The target was a winged helix-turn-helix transcriptional regulator from Pseudonocardia.

Target sequence: MARRPKYQQIADDLRGKILDGTYAVGDLLPSTSTLMATYEVSVTVARAAIKQLQTDGLAEGQPGKGVYVSGEPQPTTPSPEFVEISQRIDELREALDSAMARLDARVTELEKTIRR

Starting minibinder sequence: SPEVERFWRILEALAEFVEQLRREAEGLVREVERLIARAAARAGSPQSKRDLRDVKRKFRRFLRRKDELMRKADAANEKIEELKEVVREKARA

Computed backbone of the complex, before any changes:
Amino acid sequence: MARRPKYQQIADDLRGKILDGTYAVGDLLPSTSTLMATYEVSVTVARAAIKQLQTDGLAEGQPGKGVYVSGEPQPTTPSPEFVEISQRIDELREALDSAMARLDARVTELEKTIRR
Amino acid sequence: SPEVERFWRILEALAEFVEQLRREAEGLVREVERLIARAAARAGSPQSKRDLRDVKRKFRRFLRRKDELMRKADAANEKIEELKEVVREKARA
């Protein structure tokens, strides 16, 4: 069985980085020159990898600025173990957001009380 | 005076709350790190590797929120010290 084309391997690596949050929506992807150097490939191969991400709806080019992440692949239904972990992270983030809001409110109220 | 003592106690309580908040944030990071490490040790299939990438992305967002909290805690500490000086000035009057 022939292994996948090089451009596909590079596209899969970049897709994984978009999925794991290394590149967020709105981030610039590495330049063609950076991809050529990083993966030791020709400009044609680097461009093909980026084209694959654009075809997948994950990247868009912007004249004068480069290619940026425009979307994330739709996640599949996670296994129950990862659903629990994901839910726990969401709960902890919400608790942190609530604590930050309470801290802001308490400091503001206290300053007004003391300075009056 | 009773008012000055009350303000001072409230400021000290708030400083302790800020420190408790820092400890809680650090504990939350360690909890999530343990959960991810346990899941990573079990991830062998393409689906489980994708699921792991998803939770790592959420964790990065959580770390950014934690960093924002630490900056707010620093600002709160600075304000508390400022207000302690205001209370000291009231005590001298």

No binding was measured; all structures and outcomes described here are computed predictions.

## Round 1: Q47M+K49R+R60E

With Q47M+K49R+R60E engineered into the starting binder, the target was predicted to find it a tighter partner. In the binder's loop, Gln47 had hydrogen-bonded to the backbone of target Thr77, whereas the nonpolar Met47 rested against target Pro75. On the binder's second helix, Arg49 grazed target Glu72, and position 60 made no lasting contact before or after. Farther away, binder Glu24 gained a salt bridge to target Arg102. No mutation could be credited alone, and all three were carried forward.

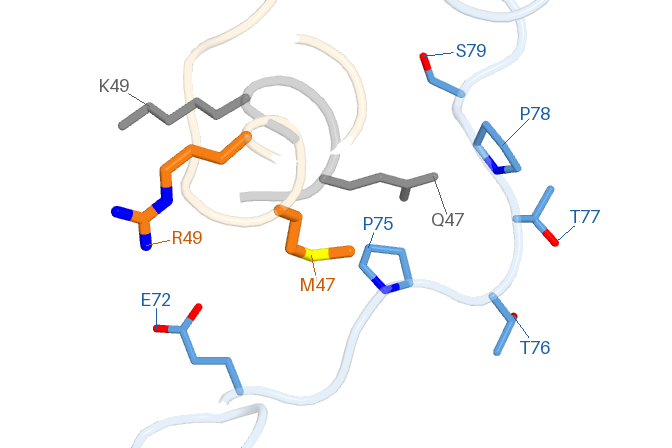
Q47M and K49R beside target Glu72 and Pro75 through Ser79, with old side chains gray, new ones orange and target residues blue. Here and below, any dashes link polar atoms that lie close in one sampled model; the text follows the consensus of the predictions, so the two can differ.

## Round 2: L28I+K90L

L28I+K90L, when placed in the best design so far, shifted predicted binding sharply for the worse. On the binder's first helix, Leu28 had leaned on target Leu96, while Ile28 met target Leu92 instead. Near the binder's C-terminus, Leu90 lost the light touch that lysine had made with target Ile114. These modest changes did not explain so large a decline, and the pair was dropped.

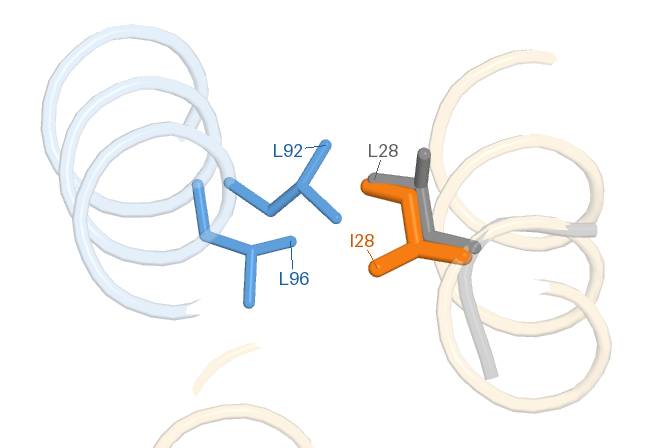
L28I beside target Leu92 and Leu96, with the old binder laid onto the new pose.

## Round 3: A25Y+L35F

The A25Y+L35F variant's computed affinity sank far below that of the best design so far. Binder Ala25 had just reached target Leu96, and binder Leu35 had lain against target Arg88. The variant could not be placed reliably on the target, so its contacts were unknown. One or both aromatic rings may have been too bulky for the space available. Neither was kept.

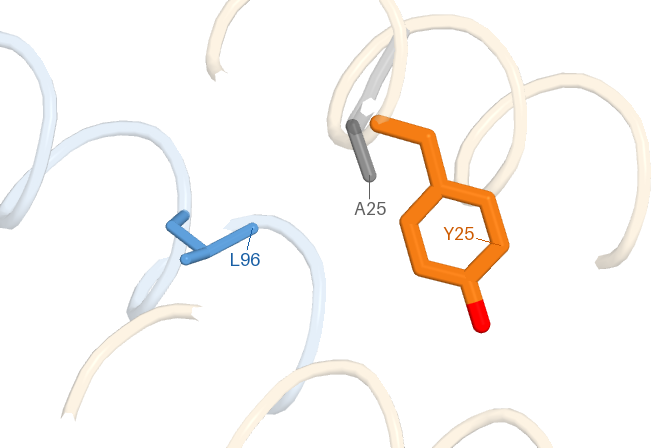
A25Y beside target Leu96, with the variant laid onto the earlier design's pose.

## Round 4: A25S+F62L

A25S+F62L left the design a much weaker binder in the prediction. Binder Phe62 had covered target Leu92, Arg93 and Leu96, but Leu62 found no stable partner. Binder Ser25 hydrogen-bonded to the backbone of target Ala99, replacing alanine's slight contact with target Leu96. The whole binder sat differently, so the new hydrogen bond belonged to another arrangement and could not be counted as an addition to the old one. The pair was discarded.

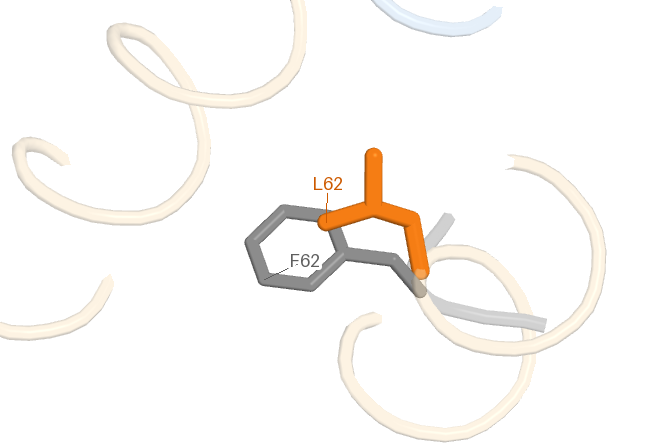
F62L, with the old binder laid onto the new pose and no target residue near enough to draw.

## Round 5: L21F+E31R+A76V

The L21F+E31R+A76V variant was expected to keep roughly the affinity of the best design so far. Binder Leu21 had touched target Ala99 and Leu103; Phe21 spread over target Leu96, Ala99 and Met100. Binder Val76 retained alanine's contact with target Leu103. Reversing the charge at binder position 31 replaced a salt bridge to target Arg88 with neighboring positive charges. Added packing may have offset that repulsion, but the set was not adopted.

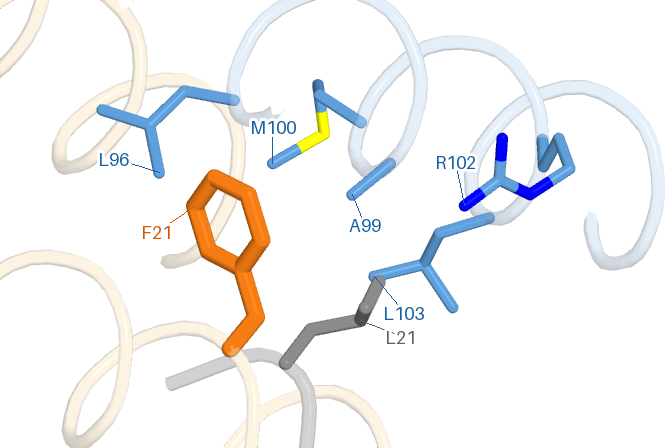
L21F among target Leu96, Ala99, Met100, Arg102 and Leu103.

## Round 6: L11R+E31L

Once L11R+E31L was built in, the modelled binder became a far looser partner for the target. Binder Leu11 had nestled against target Leu110 and Ile114, a nonpolar patch poorly suited to a charge, and Arg11 held no consistent contact. Binder Leu31 only brushed target Arg88, with which glutamate had formed a salt bridge. Each mutation plausibly removed a chemical match, one hydrophobic and one electrostatic, and both were set aside.

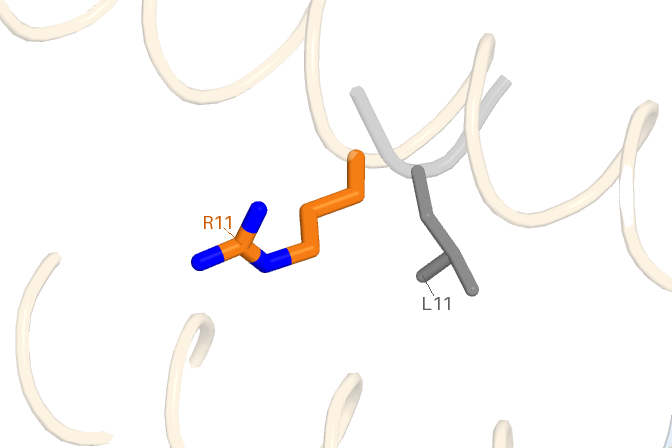
L11R, with the old binder superposed on the new pose and no target residue within drawing range.

## Round 7: F7Y+D51E

Placing F7Y+D51E in the best design so far caused a large unfavorable shift in computed binding. Binder Phe7 had touched target Ile114, yet Tyr7 lay against target Phe82, at the opposite end of the helical stretch, in a different pose. Binder Glu51 lost aspartate's contacts with target Pro78 and Phe82 and its hydrogen bond to the backbone of target Ser79. Even conservative substitutions could thus rearrange the model. Neither was retained.

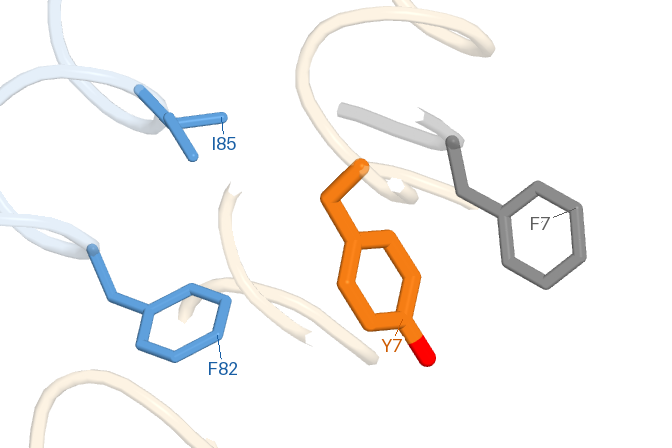
F7Y beside target Phe82 and Ile85, with the old binder laid onto the new pose.

## Round 8: L28V+L83Y

The L28V+L83Y variant's predicted affinity fell below that of the best design so far. The shorter Val28 of the binder touched target Leu92 in place of Leu96. Binder Tyr83 kept leucine's contacts with target Leu110, Glu111 and Ile114 but lost Arg115. Binder Ile10, Leu11 and Leu14 also lost contacts in that region, suggesting that the larger ring disturbed the neighboring helix. The variant was rejected.

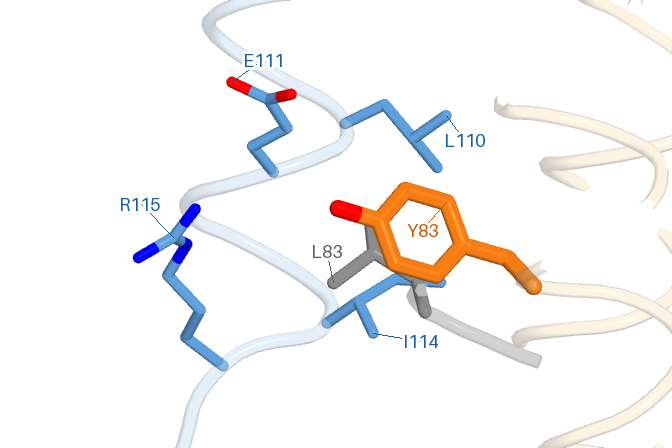
L83Y among target Leu110, Glu111, Ile114 and Arg115.

## Round 9: V55W+R65Y

V55W+R65Y made for a weaker binder, as modelled. Binder Trp55 reached target Ile85 and Ile89 as well as Phe82, which valine had already touched. Binder Tyr65 lay along target Arg93 and Leu96 and replaced arginine's salt bridge to target Asp97 with hydrogen bonding. However, the pose shifted, and binder Leu14 lost target Val107 and Leu110. Accommodating the rings may have cost packing elsewhere, and neither went forward.

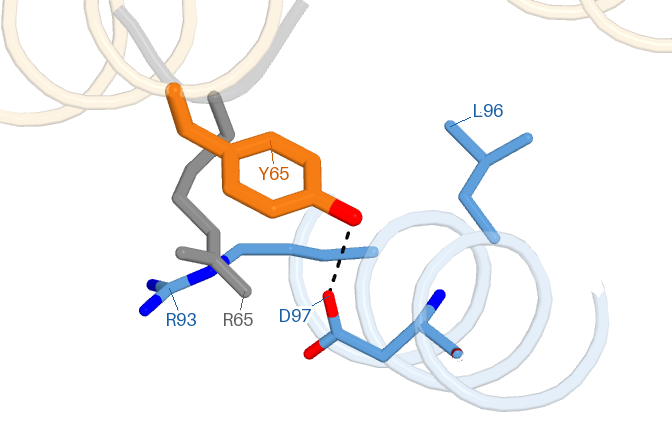
R65Y beside target Arg93, Leu96 and Asp97, with the old binder superposed on the new pose.

## Round 10: L28Y+F62D+E68Y

The L28Y+F62D+E68Y variant was predicted to lose affinity for the target. Binder Asp62 formed a salt bridge with target Arg93 and touched Ile89, but gave up phenylalanine's contacts with target Leu92 and Leu96. Binder position 28 switched from target Leu96 to Leu92, and binder Tyr68 lost glutamate's contact with target Met100. The new ion pair apparently could not compensate for the other changes, so the set was dropped.

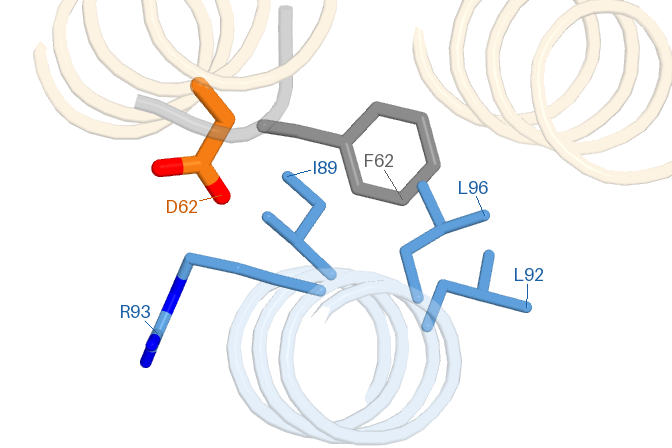
F62D among target Ile89, Leu92, Arg93 and Leu96.

## Round 11: R50T+V55Y+L83M

With R50T+V55Y+L83M introduced, the target was expected to find the binder a much looser partner. Binder Arg50 had skimmed target Pro75 and Pro78, binder Val55 had met target Phe82, and binder Leu83 had sat among target Leu110, Glu111, Ile114 and Arg115. No dependable arrangement emerged for the variant, so its contacts could not reveal which mutation was responsible. All three were abandoned.

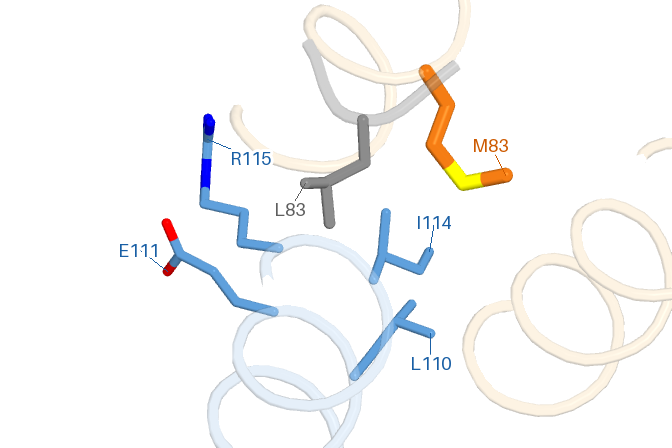
L83M near target Leu110, Glu111, Ile114 and Arg115, with the variant laid onto the earlier design's pose.

## Round 12: V55I+V86I

V55I+V86I, added to the best design so far, shifted modelled binding unfavorably. Each side chain grew by one carbon and kept its old partner: binder Ile55 added target Ile85 to Phe82, and binder Ile86 added target Arg115 to Ile114. Meanwhile, binder Leu83 lost target Arg115. Crowding between neighbors was possible, although the contacts gave no clear explanation. Both valines stayed.

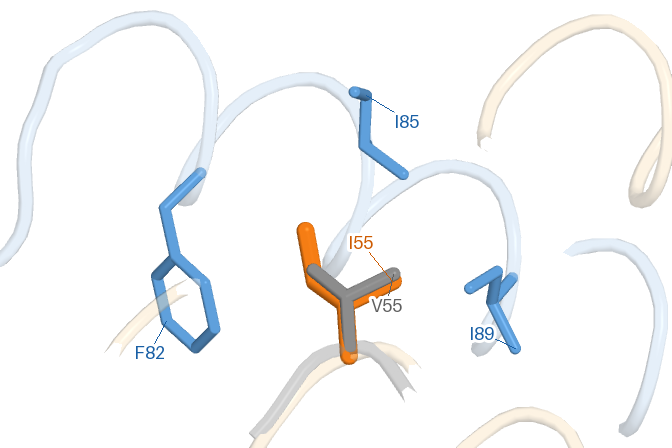
V55I beside target Phe82, Ile85 and Ile89, with the old binder laid onto the new pose.

## Round 13: A43Y+L83V

The A43Y+L83V variant's expected affinity dropped below that of the best design so far. Position 43, in the binder's loop, had no persistent target contact with either side chain. Binder Val83 reached only target Ile114, losing Leu110, Glu111 and Arg115, and binder Phe7, Ile10 and Leu11 also lost contacts. Valine was probably too short to complete this cluster, though its effect was not isolated. The pair was not kept.

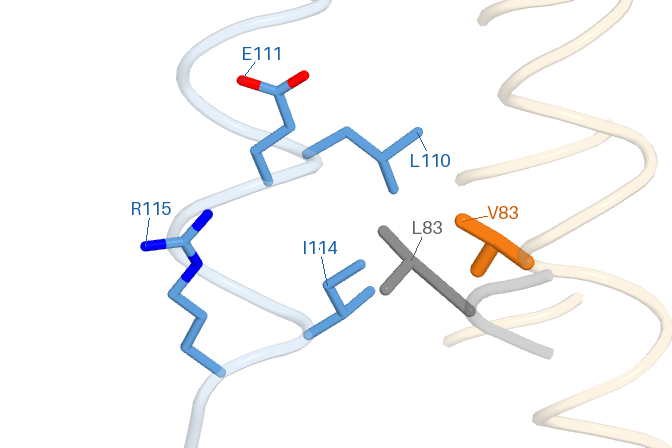
L83V among target Leu110, Glu111, Ile114 and Arg115.

## Round 14: L28V+R65L

L28V+R65L left the design a weaker binder by prediction. Binder Leu65 kept arginine's contact with target Arg93 and added Leu96 and Met100, but could not form the salt bridge to target Asp97. Binder Val28 again traded target Leu96 for Leu92, and binder Glu24 lost its pairing with target Arg102. Extra nonpolar contact seemed insufficient to repay these losses, and both mutations were discarded.

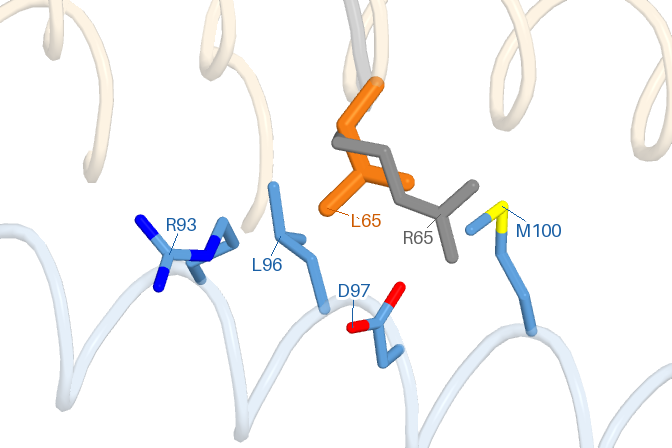
R65L among target Arg93, Leu96, Asp97 and Met100.

## Round 15: D51P+A73G

The D51P+A73G variant was computed to lose affinity. Binder Pro51 still touched target Pro78 and Phe82 but lacked aspartate's hydrogen bond to the backbone of target Ser79. Binder Gly73, like alanine before it, only grazed target Leu103. Proline and glycine can both destabilize helices, so the cost may have come from the binder's second helix as well as from the missing bond. Neither was adopted.

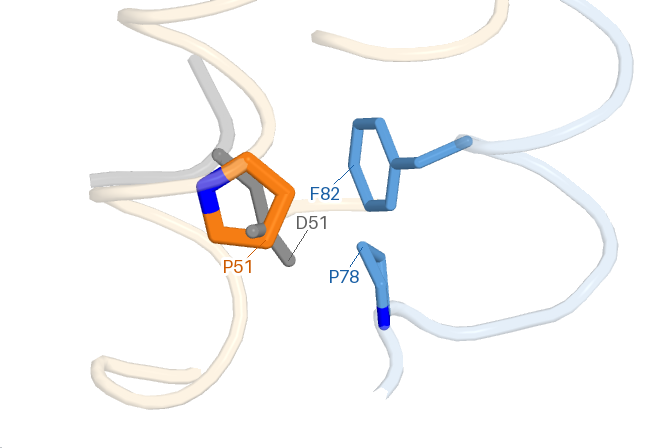
D51P beside target Pro78 and Phe82, with the old binder superposed on the new pose.

## Round 16: L28F+R42M

With L28F+R42M engineered in, the target was predicted to gain a tighter partner. Binder Phe28 kept leucine's contact with target Leu96 while extending over Leu92 and Ala95. In the loop, binder Met42 touched target Phe82 in addition to arginine's partner, Glu81. The phenyl ring may have helped by spanning a nonpolar patch where isoleucine, valine and tyrosine had reached only target Leu92, although methionine could also have contributed. Both were carried forward.

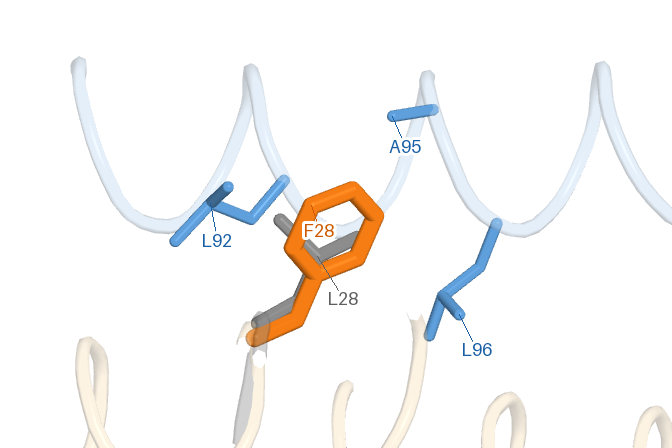
L28F beside target Leu92, Ala95 and Leu96, with the old binder laid onto the new pose.

## Round 17: M42R+F62A

M42R+F62A, when placed in the best design so far, shifted predicted binding favorably. The binder's restored Arg42 gave up methionine's packing for a salt bridge with target Glu81. Binder Ala62 retained target Leu92 but released Arg93 and Leu96. Binder Phe28 left target Leu96 and gained Arg88 and Glu91, while binder Val29 reached target Leu92. A small nonpolar side chain may have allowed repacking around Phe28, which had been absent when leucine and aspartate were tried at position 62. Both mutations were kept, their separate effects unresolved.

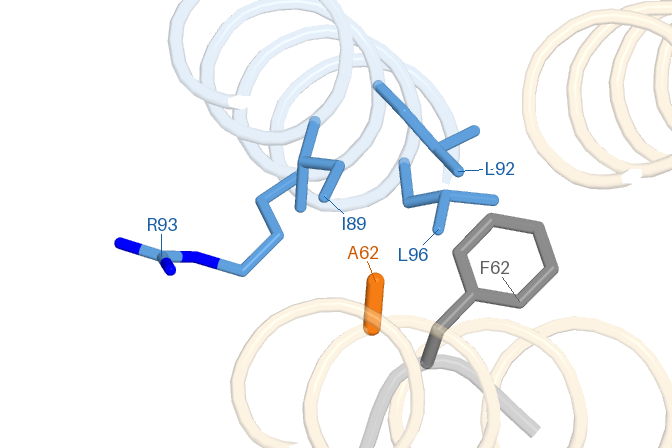
F62A among target Ile89, Leu92, Arg93 and Leu96.

## Round 18: E31R+V86Y

The E31R+V86Y variant's modelled affinity sank below that of the best design so far. Binder Arg31 forfeited glutamate's salt bridge to target Arg88 and found no regular partner. Binder Tyr86 touched target Ile114, just as valine had. Loss of the ion pair was a plausible cause, this time perhaps without the compensating packing of round 5. The pair was rejected.

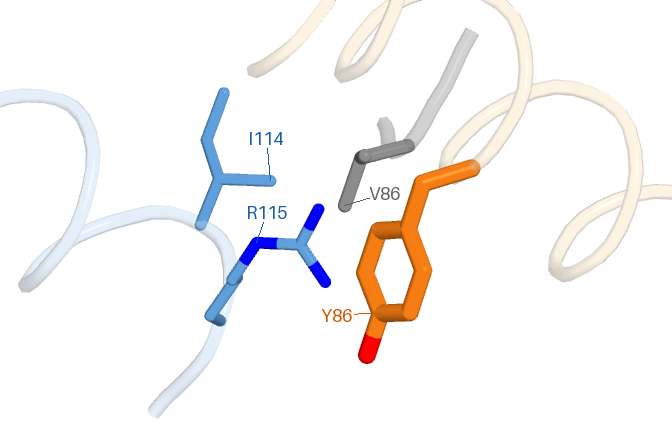
V86Y beside target Ile114 and Arg115.

## The resulting design

The best design overall came from round 17. It carried L28F+Q47M+K49R+R60E+F62A and was predicted to bind far better than the start, with a confidently modelled interface.

Final sequence: SPEVERFWRILEALAEFVEQLRREAEGFVREVERLIARAAARAGSPMSRRDLRDVKRKFERALRRKDELMRKADAANEKIEELKEVVREKARA

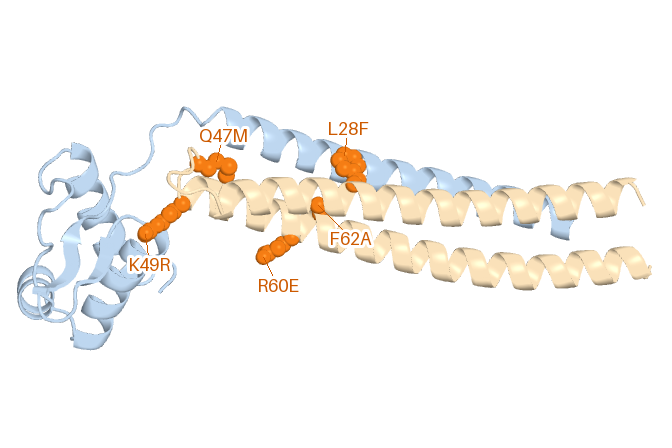
The whole final complex, with the target pale blue, the binder pale orange and side chains that differ from the start as orange spheres.

## What the predictions favored

The predictions favored a long nonpolar seam along the target from Phe82 to Ile114. At one end, binder Phe7, Ile10, Leu11, Leu14, Leu83 and Val86 gathered around target Leu110 and Ile114. At the other, binder Met47, Asp51 and a compact Val55 met target Phe82. Between them, the preferred combination set the binder's aromatic Phe28 and small Ala62 against target Leu92.

Complementary charges bordered the seam: binder Glu31 paired with target Arg88, and binder Arg42, Lys58, Arg65, Lys72 and Lys79 with target Glu81, Asp90, Asp97, Asp104 and Glu111, respectively.

Because mutations always came in groups, the cautions for single positions remained inferences. On the binder, the predictions disfavored variants that put a charge at position 11, enlarged Ala25, Val55 or Val86, or replaced Asp51, Arg65 or Leu83. Added bulk was best avoided wherever it cost packing elsewhere along the seam.